# Side-chain replacements in a nanobody designed against PCu(A)C

The target is the copper chaperone PCu(A)C from Guyparkeria.

Target sequence: MQAAELQVSEPWVALAPPGAHATAGFMELHNPGDEPVDLVAADADGFDAVELHRSVNENGMHRMIEQERITVPAGGSVRLAPGGYHVMLIGIQRELAEGENVTLELTLADGSRQTVDAPVTPRGQAMGSHDSGHGHEH

Starting nanobody, numbered sequentially rather than by an antibody scheme: EVQLVESGGGLVQPGGSLTLSCAASGFDIGGWSSAWYRQAPGKKRELVAFILGGGLIYYMDSVKGRFTISRDNAKNSVYLQMNSLRAEDTAVYYCAAVTNQKYSVSWGQGTLVTVSS

Structure prediction before any mutation:
């Protein structure tokens, strides 16, 4: 049985400076299927709006372009990373802290939905990857 | 000890340019979110530009196209290049950064920019 779905790995949300109106979420999306899959929306509690964006640097100009969809090729991957595609989280309703997760709900073009828990990290990468000891918690 | 020190403010004519610098010590600025804020006389402090962890850059509409934020990890510093300055850009400019895993924010003391004929 083959269902349209994306495999999400390494999700995270950047820790924004105080008073920032927005922050960003990142992840890798892998499409194990044999047809392209489109991510068409995302949502997250704690934010006024969530948008899909792509950063471009053309002739030294840094621009962000809202996307109606992000297409993941059949058998391929798209990395949502700084300098490329990202999930823009707008209207931050409360101060976020390390150790909190932002729960993202991704909507695919076929109407299916996937929940992703993305940890807030101050360093732009998951902090758990460096804390391999795990006996050192809070 | 975490510290941010702004410099580069001064008096400049309308249409002129300034580069503000923010030197960080006591932590590595590279992977963290950093921002410039400003506070004009009688006004609330407002966010001007920021770099998220991972390097994504945002500008507020009032400065887009005129200001450029950048970060030099080797010098542990954040910069604000201000071009085409206007009288309404007159303010004390502050650097801020998220500085540790418990979401502590450090602020600089500010540097005054005055745009006047």
């Amino acid at each position: 049985m083959q269902a349209a779905e994306l495999q999400v790995s390494e999700p995270w949300v950047a820790l924004a400076p105080p008073g920032a109106h927005a922050t960003a979420g990142f992840m890798e999306l892998h499409n194990p299927g044999d047809e392209p899959v489109d991510l068409v929306a995302a949502d997250a509690d704690g934010f006024d709006a969530v948008e899909l964006h792509r950063s471009v640097n053309e002739n030294g100009m840094h621009r962000m372009i809202e996307q109606e969809r992000i297409t993941v090729p059949a058998g391929g991957s798209v990395r949502l990373a700084p300098g490329g595609y990202h999930v823009m989280l707008i209207g931050i309703q409360r101060e976020l802290a390390e150790g909190e997760n932002v729960t993202l709900e991704l909507t695919l073009a076929d109407g299916s939905r996937q929940t992703v828990d993305a940890p807030v990290t101050p360093r732009g990468q998951a902090m758990g990857s460096h804390d391999s000891g795990h006996g050192h918690e809070h | 000890e975490v510290q941010l020190v702004e410099s580069g403010g001064g008096l400049v004519q309308p249409g002129g340019s300034l580069t503000l610098s923010c030197a960080a010590s006591g932590f590595d600025i590279g992977g963290w979110s950093s921002a410039w804020y400003r506070q004009a006389p009688g006004k609330k402090r407002e966010l001007v530009a920021f770099i998220l962890g991972g390097g994504l850059i945002y500008y507020m509409d009032s400065v887009k196209g005129r200001f450029t934020i950048s970060r030099d990890n080797a010098k542990n510093s954040v910069y604000l290049q201000m071009n085409s300055l206007r009288a309404e850009d007159t303010a004390v400019y502050y650097c801020a950064a998220v500085t540790n895993q418990k979401y502590s924010v450090s602020w600089g003391q500010g540097t005054l920019v005055t745009v006047s004929s």

Nothing here is measured: all structures and effects on binding are a model's predictions.

1. With tryptophan in place of Leu52, in CDR2, the nanobody is predicted to bind worse. Leucine rests against the target's Ala14, Ala16, Thr23 and Ala24, whereas the variant cannot be placed reliably on the target. The indole ring is probably too large for this patch of small residues. The starting design is kept.

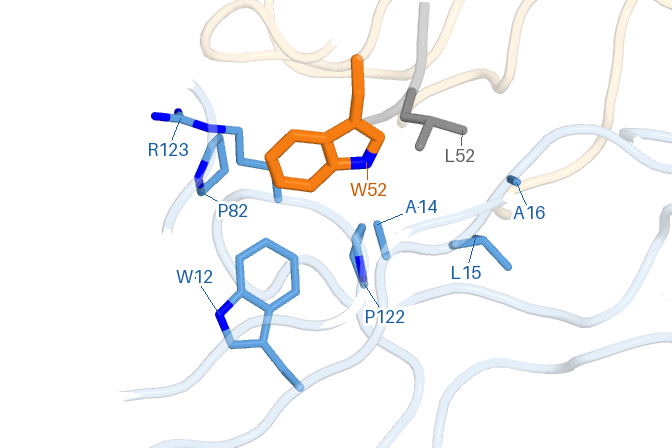
Tryptophan (orange) in place of Leu52 (gray), with target residues Trp12, Ala14, Leu15, Ala16, Pro82, Pro122 and Arg123 in blue. Dashes in these pictures mark polar contacts in a single prediction; the text goes by what most predictions agree on, which may be fewer bonds.

2. Leucine in place of Gly53 and proline in place of Ile57, both in CDR2, are together predicted to improve binding. Glycine only grazes the target, while leucine lies against its Trp12 and Arg123. Proline, like isoleucine, brushes target Met64, and it also approaches His62. Elsewhere, framework Leu47 gains contact with target Gly19. Added nonpolar contact or a stiffer backbone could be responsible, but the replacements are not tested separately. This becomes the best design so far.

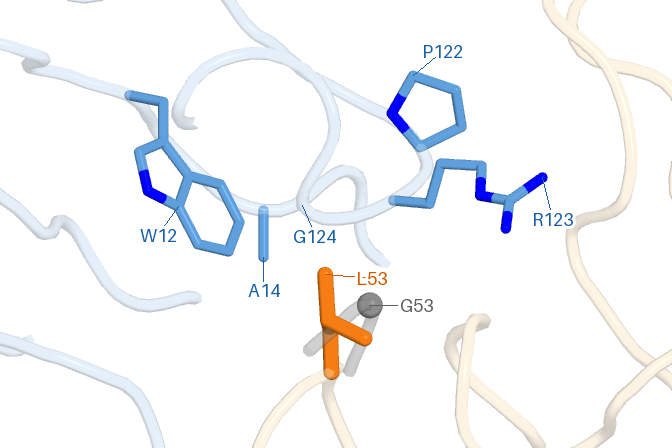
Leucine in place of Gly53, with target residues Trp12, Ala14, Pro122, Arg123 and Gly124.

3. Isoleucine in place of Val98, in CDR3, is predicted to be harmless but no help. Valine meets the target's Leu15 and Pro17; isoleucine keeps only Leu15, and the nanobody's Ser33 also loses contact with Pro17. The site appears to tolerate a slightly larger branched side chain without profiting from it. Valine stays.

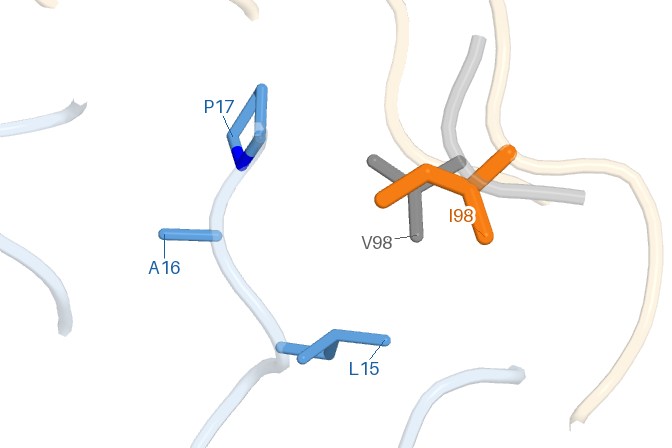
Isoleucine in place of Val98, with target residues Leu15, Ala16 and Pro17.

4. With methionine in place of Tyr58, in CDR2, the modelled interaction gets stronger. Methionine retains the contacts with target Ala22 and Met88 and adds Thr23. The nanobody's Leu52 and Met60 also pick up contacts with target Ala14 and His21, respectively. A flexible, nonpolar chain may suit this largely hydrophobic surface better than a hydroxyl-bearing ring. Met58 joins Leu53 and Pro57 in the best design so far.

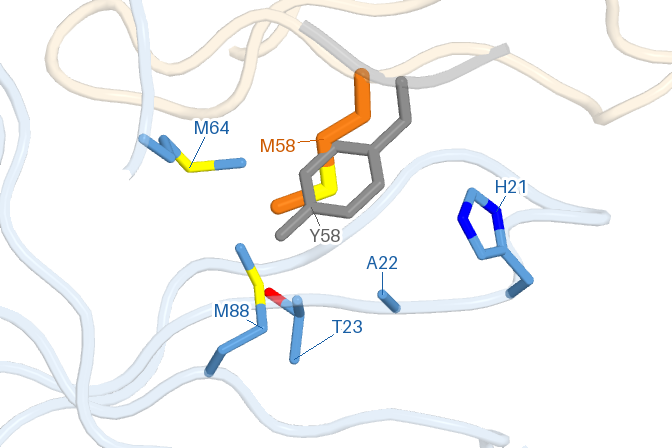
Methionine in place of Tyr58, with target residues His21, Ala22, Thr23, Met64 and Met88.

5. Arginine in place of Tyr103, in CDR3, leaves predicted binding about the same. In the best design so far, tyrosine only skims target Ala97, and arginine finds no lasting partner. Little seems to be lost or gained, and the replacement is not kept.

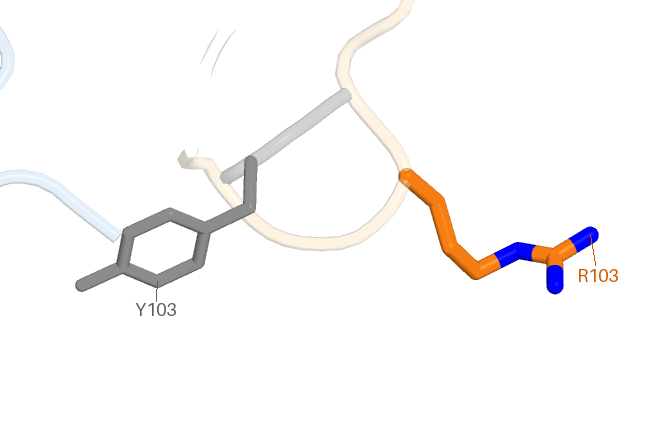
Arginine in place of Tyr103, with the earlier nanobody overlaid on the new pose and no target residue near enough to draw.

6. With phenylalanine in place of Met58, the modelled interaction is essentially unchanged. The ring keeps the target's Ala22 and Met88 and trades Thr23 for Met64. An aromatic side chain therefore seems acceptable here, which suggests that tyrosine's drawback lies in its hydroxyl group more than its ring. Methionine is retained.

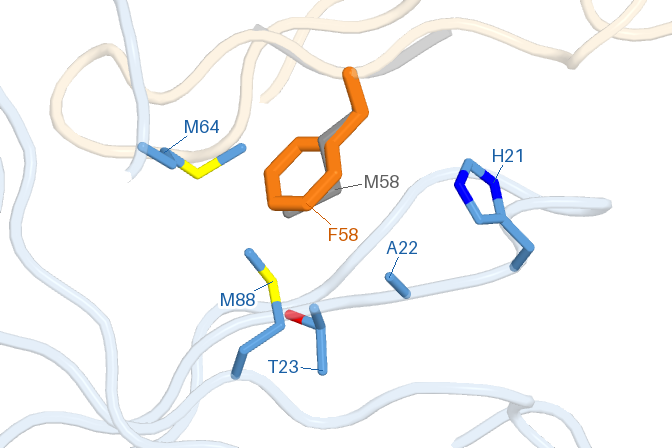
Phenylalanine in place of Met58, with target residues His21, Ala22, Thr23, Met64 and Met88.

7. Histidine in place of Pro57, combined with lysine in place of Asn100 in CDR3, is predicted to make little difference. Histidine leans on target His62, as proline does in the best design so far. Asparagine lightly touches target Glu98 and Pro122, while lysine brings a positive charge near the target's Arg123. Any repulsion between these like charges is apparently small or offset. Neither replacement is carried forward.

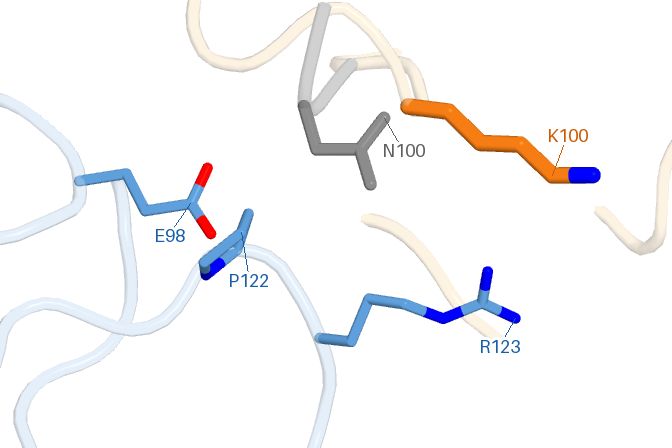
Lysine in place of Asn100, with target residues Glu98, Pro122 and Arg123.

8. Tyrosine in place of Met58 and arginine in place of Tyr103 are together predicted to impair binding. Tyr58 contacts target Ala22, Met64 and Met88 but gives up Thr23, and the nanobody's Leu56 loses target Met64. Arginine again has no steady partner. Because arginine alone is neutral in variant 5, and methionine outperforms tyrosine in variant 4, position 58 is the likelier cause. Phenylalanine reaches the same residues without penalty, again pointing to the hydroxyl. The pair is discarded.

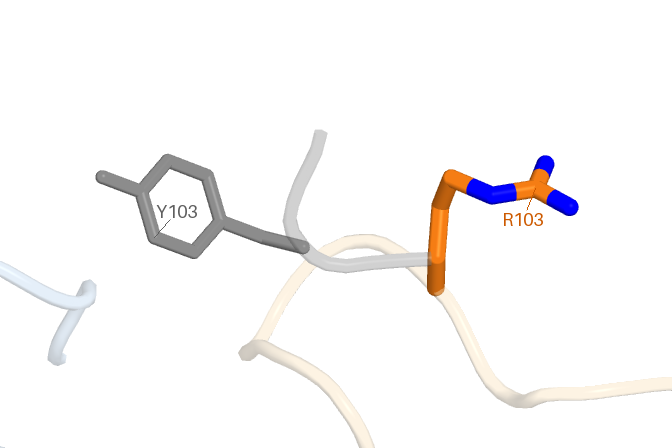
Arginine in place of Tyr103, with the earlier nanobody superimposed on the new pose and the target too distant to draw.

9. Leucine in place of Asp28, in CDR1, is predicted to be neutral. Neither side chain holds a contact with the target, so exchanging a charge for a hydrophobic group here probably matters little. The nanobody's Leu53 gains contact with target Thr121, to no evident benefit. Aspartate remains.

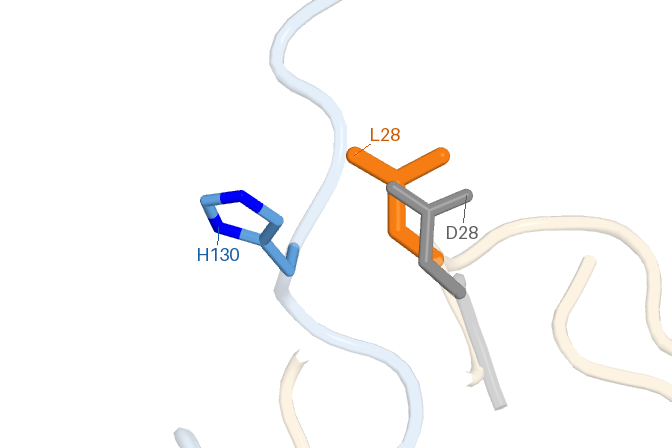
Leucine in place of Asp28, with target residue His130.

10. With tyrosine in place of Leu52, the nanobody is predicted to bind far worse. Leucine's fit against target Ala14, Ala16, Thr23 and Ala24 gives way to a complex too uncertain to interpret. Taken with variant 1, this suggests that the site has no room for a large aromatic ring. Leucine is kept.

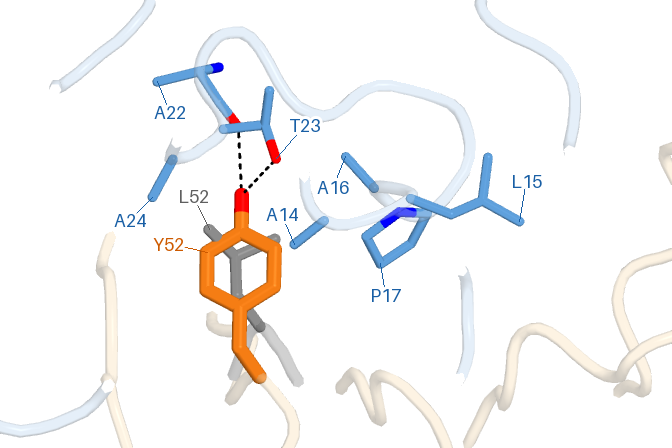
Tyrosine in place of Leu52, with target residues Ala14 to Pro17 and Ala22 to Ala24.

11. Glycine in place of Leu53, together with asparagine in place of Tyr103, is predicted to boost binding. Leucine's packing against target Trp12, Arg123 and Gly124 is reduced to glancing contacts, including Trp12, Phe26 and Pro82. Position 103 exchanges a faint contact with target Ala97 for one with Glu95, and the nanobody's Met58 loses target Ala22 and Thr23. These contacts do not explain the gain, and neither replacement can be credited alone. The best design so far now carries Pro57, Met58 and Asn103, with glycine restored at 53.

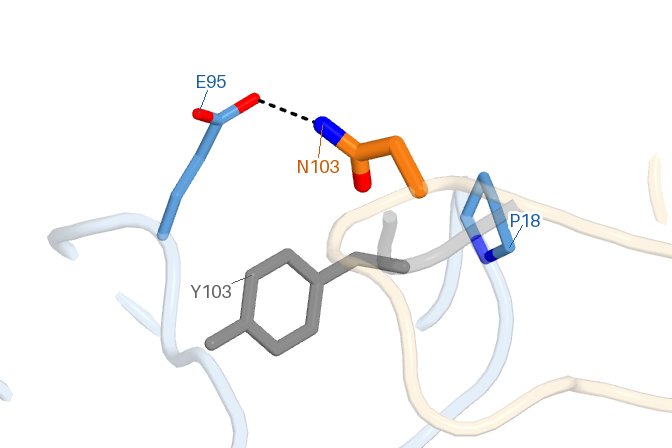
Asparagine in place of Tyr103, with the earlier nanobody overlaid on the new pose, alongside target residues Pro18 and Glu95.

12. Isoleucine in place of Ser33, in CDR1, and isoleucine in place of Met58 leave the modelled interaction about as strong as before. Serine's hydrogen bond to the backbone of target Leu15 is exchanged for nonpolar contact with Leu15 and Pro17. Ile58 keeps target Met88 and swaps Met64 for Thr23. The nanobody's Ala35, Leu52 and Val98 lose target Pro17, Ala16 and Leu15, respectively, so gains and losses may cancel. Neither replacement is adopted.

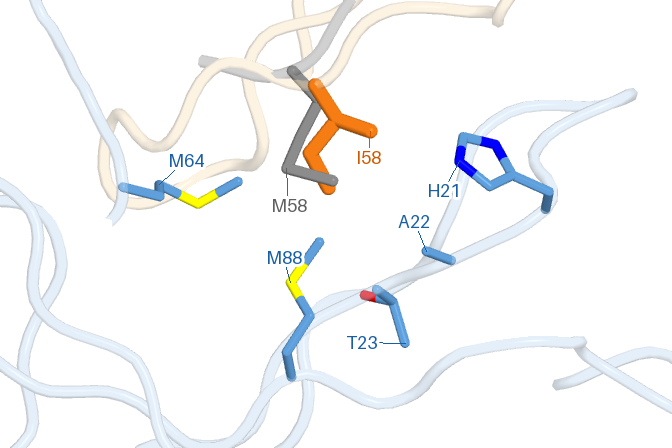
Isoleucine in place of Met58, with target residues His21, Ala22, Thr23, Met64 and Met88.

13. Valine in place of Gly30, in CDR1, has no appreciable effect on predicted binding. Neither residue engages the target consistently, so this position, like 28, appears to lie outside the working interface. Glycine stays.

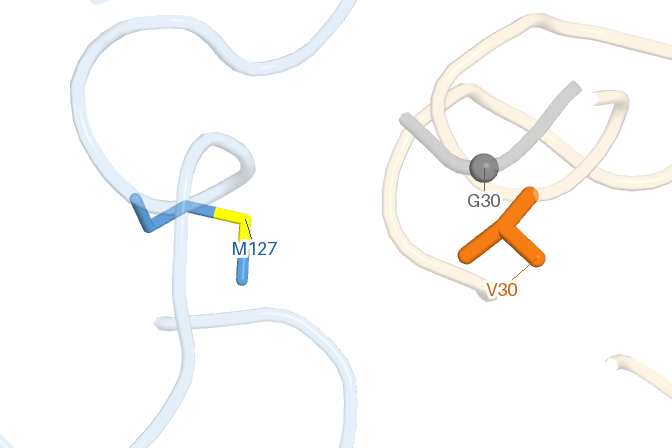
Valine in place of Gly30, with target residue Met127.

14. Phenylalanine in place of both Ala35, in CDR1, and Gly54, in CDR2, is predicted to be very harmful. Alanine sits against target Pro17, and glycine passes close to target Pro82 and Gly124. With the rings present, the model finds no trustworthy arrangement of the complex. Crowding is a plausible cause, though it could arise at either site or both. The small residues are retained.

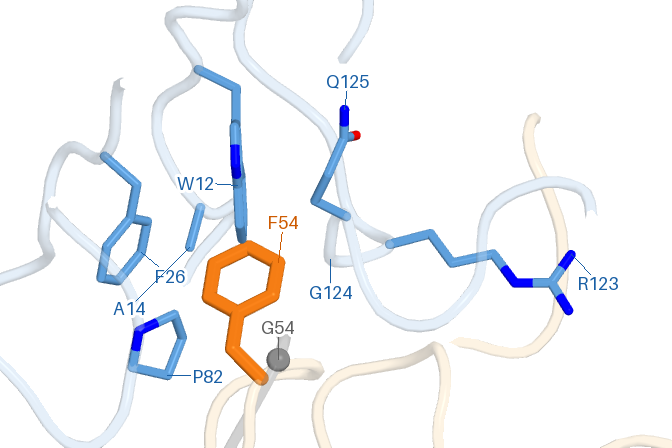
Phenylalanine in place of Gly54, with the variant overlaid on the earlier design's pose, among target residues Trp12, Ala14, Phe26, Pro82 and Arg123 to Gln125.

15. With threonine in place of Leu52 and arginine in place of Lys102, in CDR3, the modelled interaction gets weaker. Threonine keeps target Ala14 but loses Ala16, Thr23 and Ala24. Lysine has no steady contact, and arginine merely grazes target Ala97. The nanobody also shifts: its Phe50 gains target Ala16, its Met58 gains Thr23, and its Leu56 moves from Met64 to Phe26. The shorter, more polar threonine probably underfills the site, although arginine's share is not isolated. Both replacements are dropped.

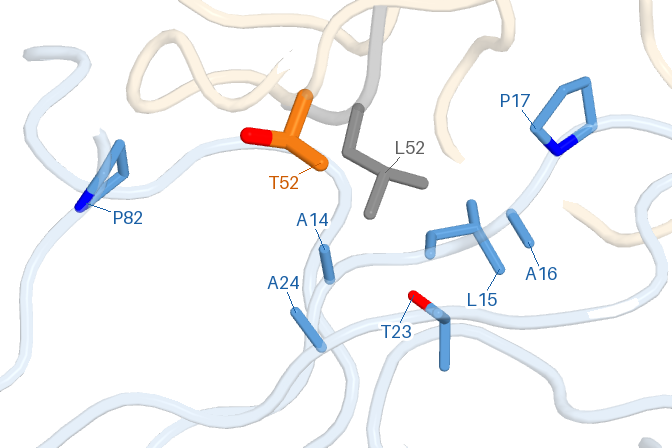
Threonine in place of Leu52, with target residues Ala14 to Pro17, Thr23, Ala24 and Pro82.

16. Tryptophan in place of Ala35 and leucine in place of Pro57 are together predicted to diminish binding. Leucine preserves the contact with target His62. Tryptophan reaches target Pro18 as well as Pro17, but the nanobody's Val98 loses Pro17, its Val105 loses Pro18 and its Leu52 loses Ala16. The large ring may displace its neighbours from the target, though removing proline could also contribute. Neither replacement is kept.

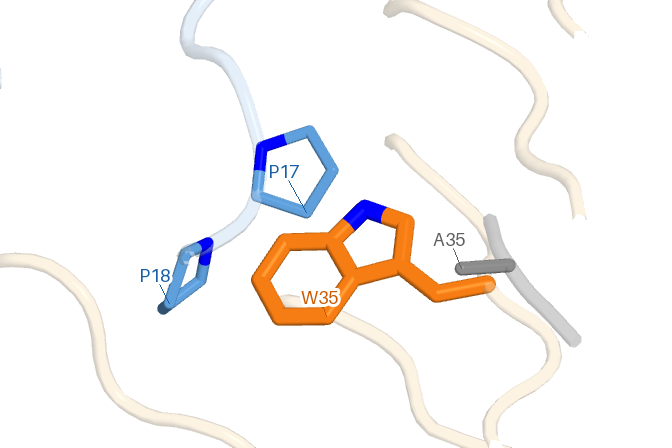
Tryptophan in place of Ala35, with target residues Pro17 and Pro18.

The best design overall is variant 11, which differs from the start by proline in place of Ile57, methionine in place of Tyr58 and asparagine in place of Tyr103. It is predicted to bind far better than the starting nanobody, and its interface is modelled with moderate confidence.

Final sequence: EVQLVESGGGLVQPGGSLTLSCAASGFDIGGWSSAWYRQAPGKKRELVAFILGGGLPMYMDSVKGRFTISRDNAKNSVYLQMNSLRAEDTAVYYCAAVTNQKNSVSWGQGTLVTVSS

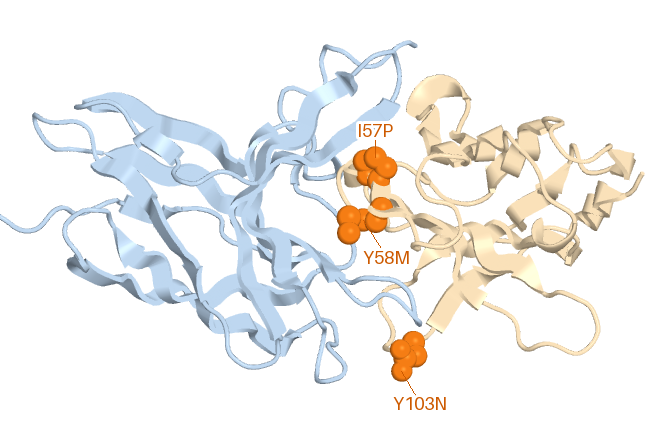
The final complex, with the target in pale blue, the nanobody in pale orange and side chains that differ from the start as orange spheres.

The predictions favor a mostly nonpolar surface fitted closely around the target loop from Leu15 to Ala20. The nanobody's Ala35, Leu47, Phe50 and Val98 gather around target Pro17, and its Val105 meets Pro18. Hydrogen bonds to the target's backbone complete the fit: from nanobody Ser33 to Leu15, and from Tyr37 to Pro18. On a neighbouring target loop, the nanobody's Trp32 lies against Pro122 and Arg123, while the backbone of its Gly31 hydrogen-bonds to that of Gly124.

In CDR2, the clearest predicted preference is for a medium-sized aliphatic side chain at 52, where leucine covers target Ala14, Ala16, Thr23 and Ala24. Position 58 favors a hydrophobic group against target Met64 and Met88, with methionine and phenylalanine about equal and tyrosine poorer. Nearby, the nanobody's Leu56 meets target Met64 and His86, and its Pro57 meets His62. Pro57 and Asn103 each enter as part of a favorable pair, so their individual value remains uncertain.

The predictions argue against large aromatic rings at nanobody position 52 and, less firmly because the replacements are paired, against threonine there or bulky residues at 35 and 54. Hydrophobic groups at the peripheral positions 28 and 30, or arginine at 103, bring no predicted gain. What the model favors on this target is a side chain matched to the space available, leaving its neighbours' contacts intact.